An exposed strand edge next to aromatic side chains poses a double problem for a binder: it must satisfy backbone hydrogen bonds and cover nonpolar surface, all among charged residues. Such a site is found on the target here, the UPF0231 protein VSAL_I2591 from Aliivibrio salmonicida.

Target sequence: MDYEFKKNTLDGTYHANFSMGHEAMGRWLVEDVAKDTELLAELYKQIAAVKNTQDEWKLSGKVMTLVLTDQEVIVQENALFENSEEEFEEDIHIYDDECISVCGLEDFETMLQSWEAFIRRF

Starting minibinder, 71 residues: QIDLNEAEFLDVVDNLGGVTAMDIIMRAKDEKDENGNDILVITDTLEATDDSGEEVTFRWTRVRLKHHHHQ

Backbone model:
């Protein structure tokens, strides 16, 4: 998972771009996390809580749902998370790459630390 | 382009004298080292314009090993 964080110093806005297959992670980071330091603290707490366990922790945001486990982290659009029994048609599969992102727990933690450091330092 | 260490880069960002900053960018990229170990290459960039209107870029690059367990 590759990523880029940017600050425009003229208007003070922050942006994030993630590699192909991880666009949902970038949308979640900017829209649901943003500069919410209380949420960041909770995320670090829950990351530590699921390590070396079989536990799962879920967080539903405005548009995205995050699932933490020891093995992986999943971010997906809330419409997909609602656990619909309806199957999508194959010609709809193209947008699934933009609707879900999966990465390792350590990669997720490192990315969050990089985001927090970036928004606090700059 | 000017390659800096951490302290020098942060000092430039905090003390923008004689330049106008336009963007601060951090890029993280998954790579492999010479031995095939997974690494994360992290580059911070300050893109700026000097008093003459010329573009100048300040850059700080570092590498981290990726692993499954913390020490």
């Amino acid at each position: 998972m590759d990523y880029e964080f940017k600050k425009n110093t003229l208007d003070g806005t922050y942006h994030a771009n993630f590699s192909m297959g991880h666009e949902a992670m970038g949308r979640w980071l900017v829209e649901d996390v943003a500069k919410d330091t209380e949420l960041l603290a909770e995320l670090y707490k829950q990351i530590a809580a699921v390590k070396n366990t079989q536990d799962e922790w879920k967080l539903s945001g405005k548009v995205m749902t995050l699932v933490l486990t020891d093995q992986e982290v999943i971010v997906q659009e809330n419409a997909l998370f609602e656990n619909s029994e309806e199957e999508f048609e194959e010609d709809i599969h193209i947008y699934d790459d933009e609707c879900i992102s999966v990465c390792g727990l350590e990669d997720f933690e490192t990315m969050l630390q990089s985001w927090e450091a970036f928004i606090r330092r700059f | 382009q000017i390659d800096l260490n951490e302290a020098e880069f942060l000092d430039v960002v905090d003390n923008l004298g004689g330049v106008t900053a336009m963007d601060i960018i951090m890029r993280a990229k998954d790579e492999k080292d010479e031995n095939g170990n997974d690494i994360l290459v992290i580059t911070d960039t300050l893109e700026a314009t000097d008093d003459s209107g010329e573009e100048v870029t300040f850059r700080w690059t570092r590498v981290r090993l990726k692993h499954h367990h913390h020490q």

The binder's first strand pairs with the target, its M22, I24, M26 and A28 forming backbone hydrogen bonds with target T9, K7, F5 and Y3, respectively. From the binder's first helix, F9, L10 and V13 rest against target F122.

All structures are computed, and every change in binding described here is a prediction rather than a measurement. Each mutant is compared with the reference, the best design up to that point.

## R27Y+H69Y

Binder R27, in the first strand, forms a salt bridge with target E4, while the loop residue H69 grazes target E106. The double mutant ranks level with the reference and is not kept. Y27 lies against target Y3 and E4, and Y69 meets target K51, L105 and E106 and hydrogen-bonds to E109. These gains may offset the lost salt bridge, but the two effects cannot be separated.

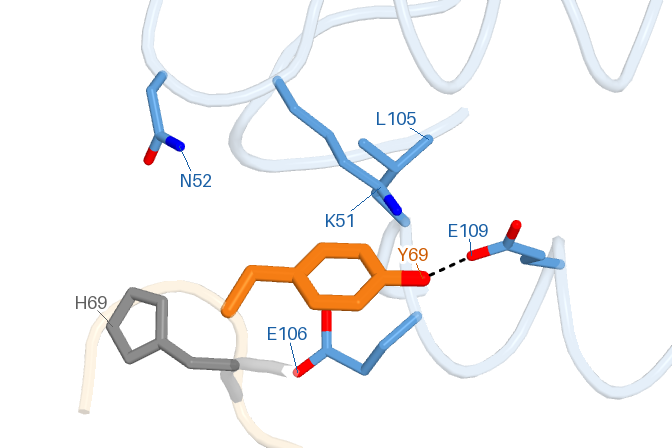
H69Y beside target K51, N52, L105, E106 and E109, with the old side chain gray, the new one orange and target residues blue. Dashes in these pictures mark polar contacts in a single prediction; the text counts only contacts that most of the models share.

## I24V

In the binder's first strand, I24 touches target T9, F118 and F122. Valine ranks worse, so isoleucine stays. V24 keeps the backbone bond and touches target K7 and F122, but misses T9 and F118, and binder L10 and V13 also lose target F122. Poorer coverage of the aromatic pair in this pose is a likely cause.

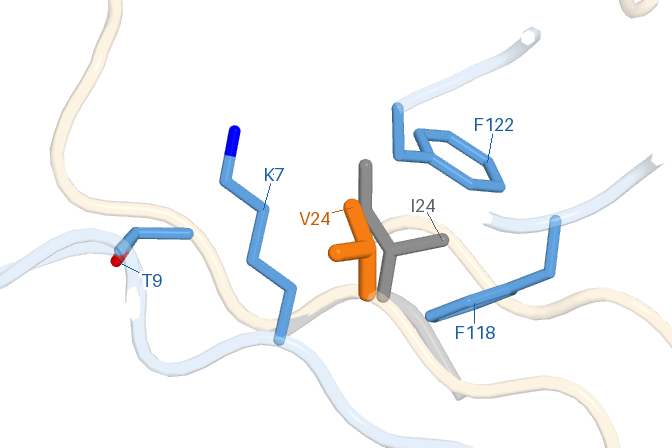
I24V with target K7, T9, F118 and F122.

## A21S

Binder A21, early in the first strand, contacts target T9 and hydrogen-bonds to it through the backbone. The mutant comes out ahead in the prediction and becomes the reference. S21 only brushes target L10, while binder M22 now settles against target T9. A local adjustment of the strand may help, though serine's own contacts do not explain the gain.

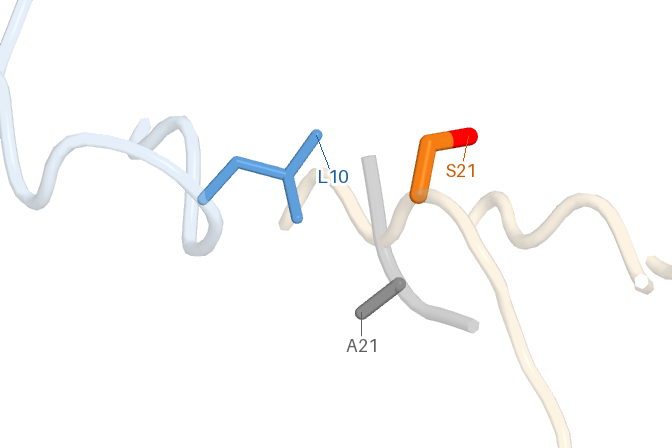
A21S near target L10, with the old binder laid onto the new pose.

## I25Q

The binder's I25 lies across target E4 and K6 on the paired strand. Glutamine comes out behind and is dropped. Q25 retains only target K6, binder D23 loses its salt bridge to that lysine, and binder M26 loses target S114, although the binder's tail gains contacts. A branched nonpolar residue probably better suits both the strand and the hydrocarbon stems of these charged neighbours.

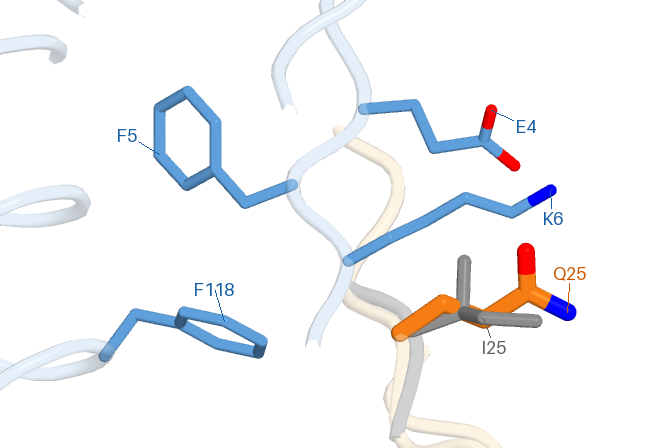
I25Q with target E4, F5, K6 and F118.

## I24V+T61V

Binder I24 reaches target T9, F118 and F122, whereas T61, in the third strand, has no lasting contact with the target. The ranking is essentially unchanged, and the reference stands. V61 also makes no stable contact, but V24 now holds both target phenylalanines. That may explain why valine is tolerated here, although the contributions of T61V and the inherited S21 are unresolved.

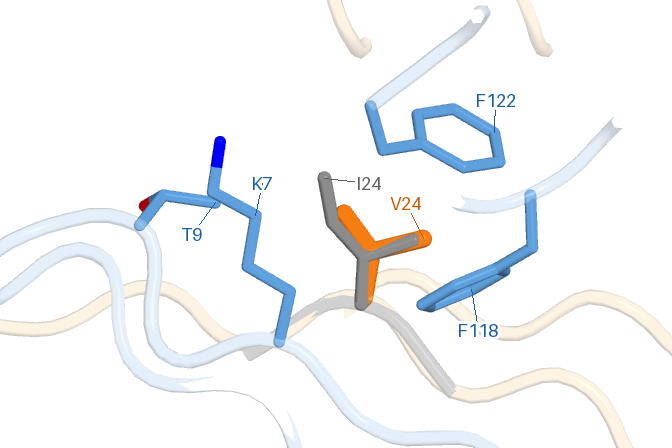
I24V beside target K7, T9, F118 and F122.

## D23F

D23, in the binder's first strand, forms a salt bridge with target K6. Phenylalanine ranks about the same and is not adopted. Its ring lies against target K6 and N8, so added surface contact may compensate for the missing charge pair.

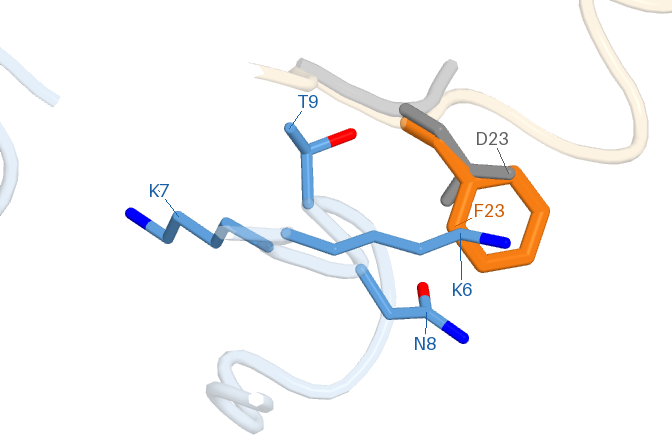
D23F with target K6, K7, N8 and T9.

## K29H

Late in the first strand, binder K29 leans on target D2. Histidine comes out neither ahead nor behind, and lysine stays. H29 touches the same aspartate, which suggests that this contact does not need a full positive charge.

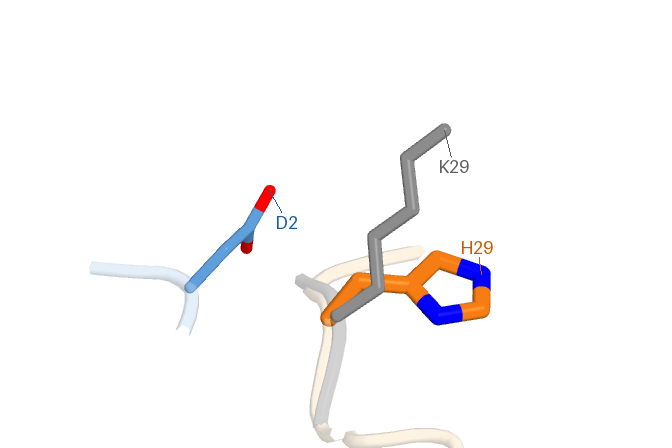
K29H next to target D2.

## D23N

This replacement removes the charge with which binder D23 pairs with target K6, while preserving its size. The mutant ties with the reference, which is retained. N23 still touches target K6, and a salt bridge appears between binder D14 and target R121. The original charge pair seems either dispensable or readily compensated.

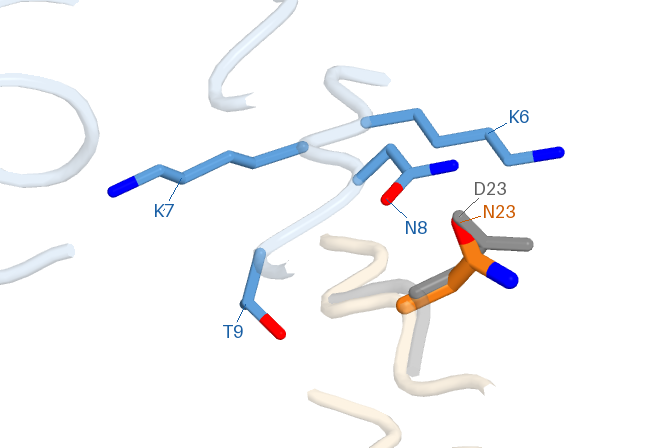
D23N with target K6, K7, N8 and T9.

## K66R

From a binder loop, K66 makes a salt bridge to target D107. Arginine leaves the ranking much as it was and is not carried forward. R66 forms the same bridge, so either cation appears to serve.

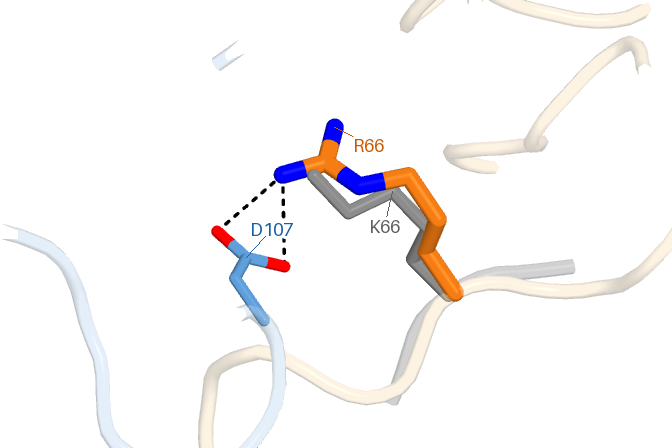
K66R next to target D107.

## M26L

Binder M26, in the paired strand, sits among target Y3, F5, S114 and F118. Leucine ranks slightly better and joins S21 in the reference. L26 keeps the backbone bond and the aromatic contacts but gives up target S114, and the bridge from binder D23 to target K6 lapses. The less flexible leucine may fit among the rings at a lower cost in conformational freedom.

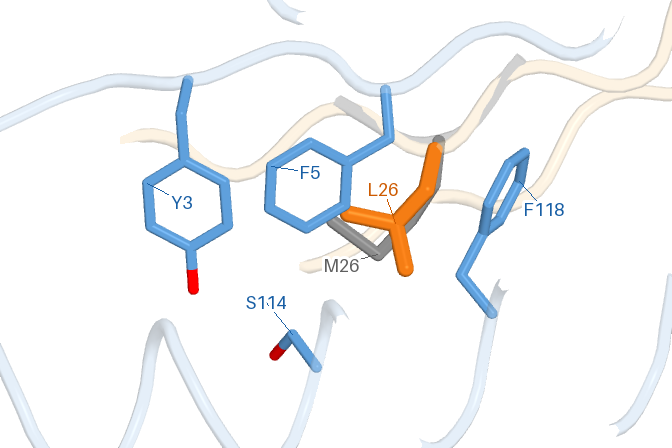
M26L among target Y3, F5, S114 and F118.

## D44F+R64E

D44, in the binder's second strand, only skims target F118 and F122, and R64, in its third, rests on target T110. Together the replacements rank better, and both enter the reference. F44 lies against target F122, E64 has no persistent contact, and binder D23 regains its bridge to target K6. Exchanging a carboxylate for a ring beside nonpolar surface is a plausible benefit, but neither replacement is tested alone.

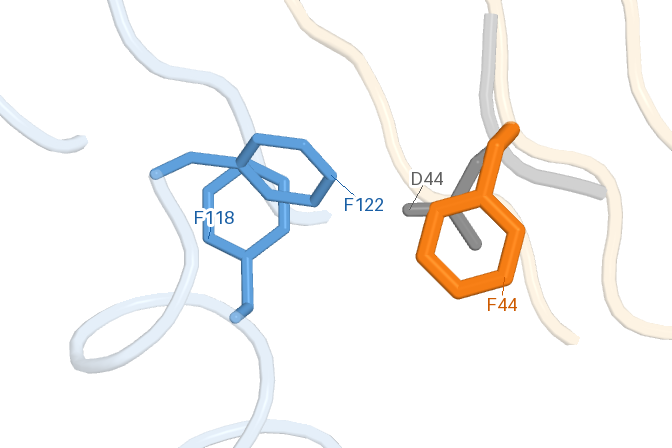
D44F beside target F118 and F122.

## E64K

Binder E64, which has no regular partner on the target, takes the opposite charge. The prediction is about even, so glutamate remains. K64 hydrogen-bonds to target Q113 without evident benefit, suggesting that the sign of the charge here matters little.

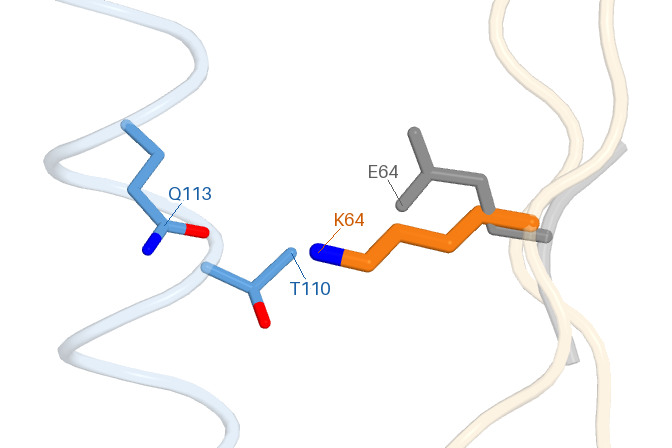
E64K with target T110 and Q113.

## I24V+F44H

Binder I24 and F44 both touch target F122, and I24 also reaches target T9 and F118. This mutant ranks alongside the reference and is set aside. V24 loses target T9 but holds both phenylalanines, and H44 still meets target F122. A smaller, more polar ring appears acceptable in this combination.

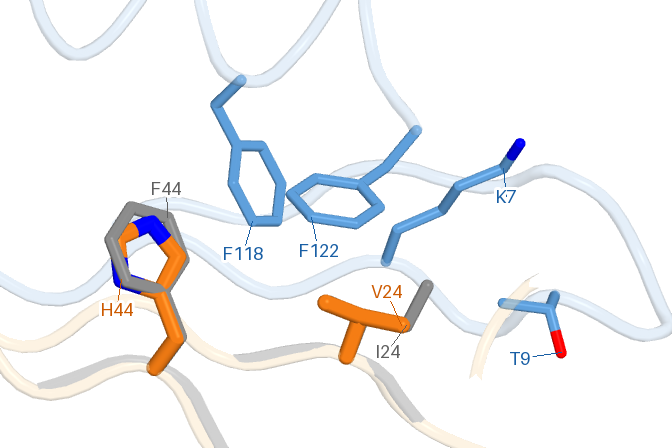
I24V+F44H with target K7, T9, F118 and F122.

## I24V with F44 retained

Here the only replacement is at binder I24, which contacts target T9, F118 and F122. The two designs rank about equally, and isoleucine is kept. V24 again loses target T9 while retaining both rings. The same replacement ranks worse in the starting design, where target F118 is lost, so its cost seems to depend on whether the surrounding binder keeps the aromatic pair covered.

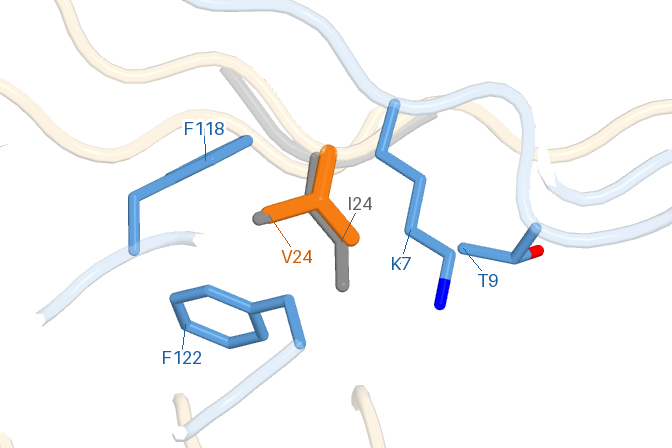
I24V near target K7, T9, F118 and F122.

## T20M

Early in the binder's first strand, T20 makes only glancing contact with target L10. Methionine makes no clear difference to the ranking and is not kept. M20 is just as marginal a contact, so its extra length apparently finds little to cover.

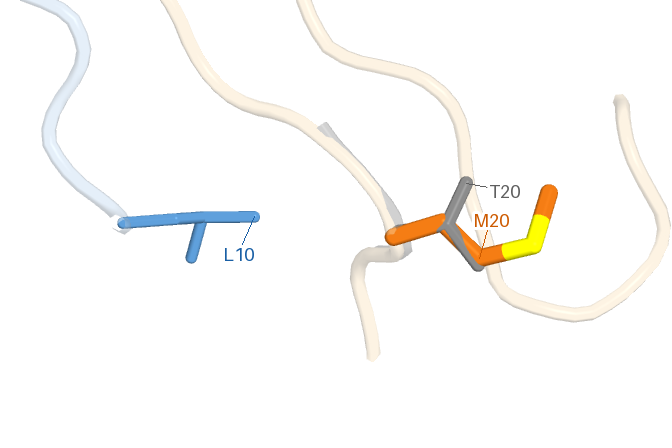
T20M near target L10.

## D23N in the current reference

Binder D23, still salt-bridged to target K6, is again replaced by its amide. The mutant comes out level, leaving the reference unchanged. N23 touches target K6 without the bridge, which supports the inference that this position does not require a charge.

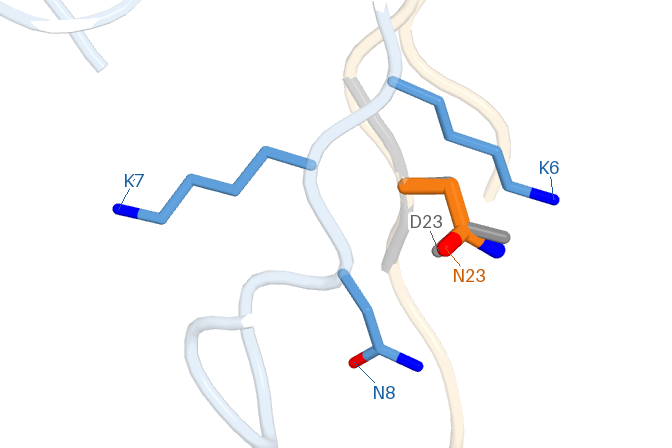
D23N with target K6, K7 and N8.

## The best design and what the target favors

The best design carries A21S+M26L+D44F+R64E. It ranks far better than the start, and its interface is predicted with confidence.

Final sequence: QIDLNEAEFLDVVDNLGGVTSMDIILRAKDEKDENGNDILVITFTLEATDDSGEEVTFRWTRVELKHHHHQ

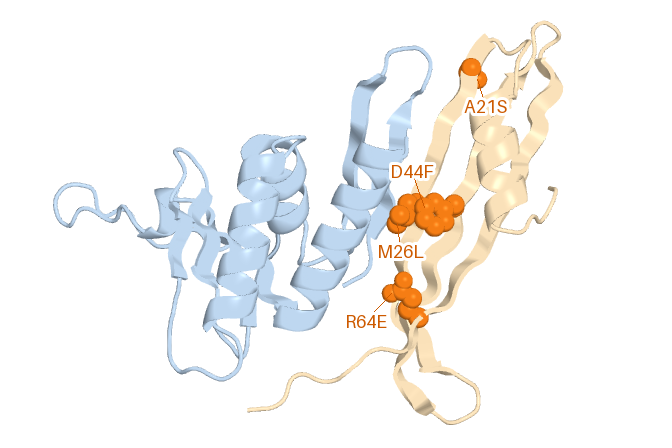
The whole final complex, with the target pale blue, the binder pale orange and side chains that differ from the start as orange spheres.

The predictions favor a binder strand that pairs with the target through positions 22, 24, 26 and 28 and lays nonpolar side chains on its aromatic residues. Leucine has a slight edge over methionine at 26, and isoleucine is the safer choice at 24. Binder F9, L10, V13 and a ring at 44 surround target F122, although the gain with F44 is seen only alongside R64E. Serine is preferred to alanine at 21, for reasons that remain unclear.

The polar margin is more permissive: the alternatives tried singly at binder positions 20, 23, 29, 64 and 66 change little, even when they add a hydrogen bond. What the predictions argue against is exchanging the branched, nonpolar I25 for glutamine, or shortening residue 24 in a setting where that reduces coverage of target F118 and F122.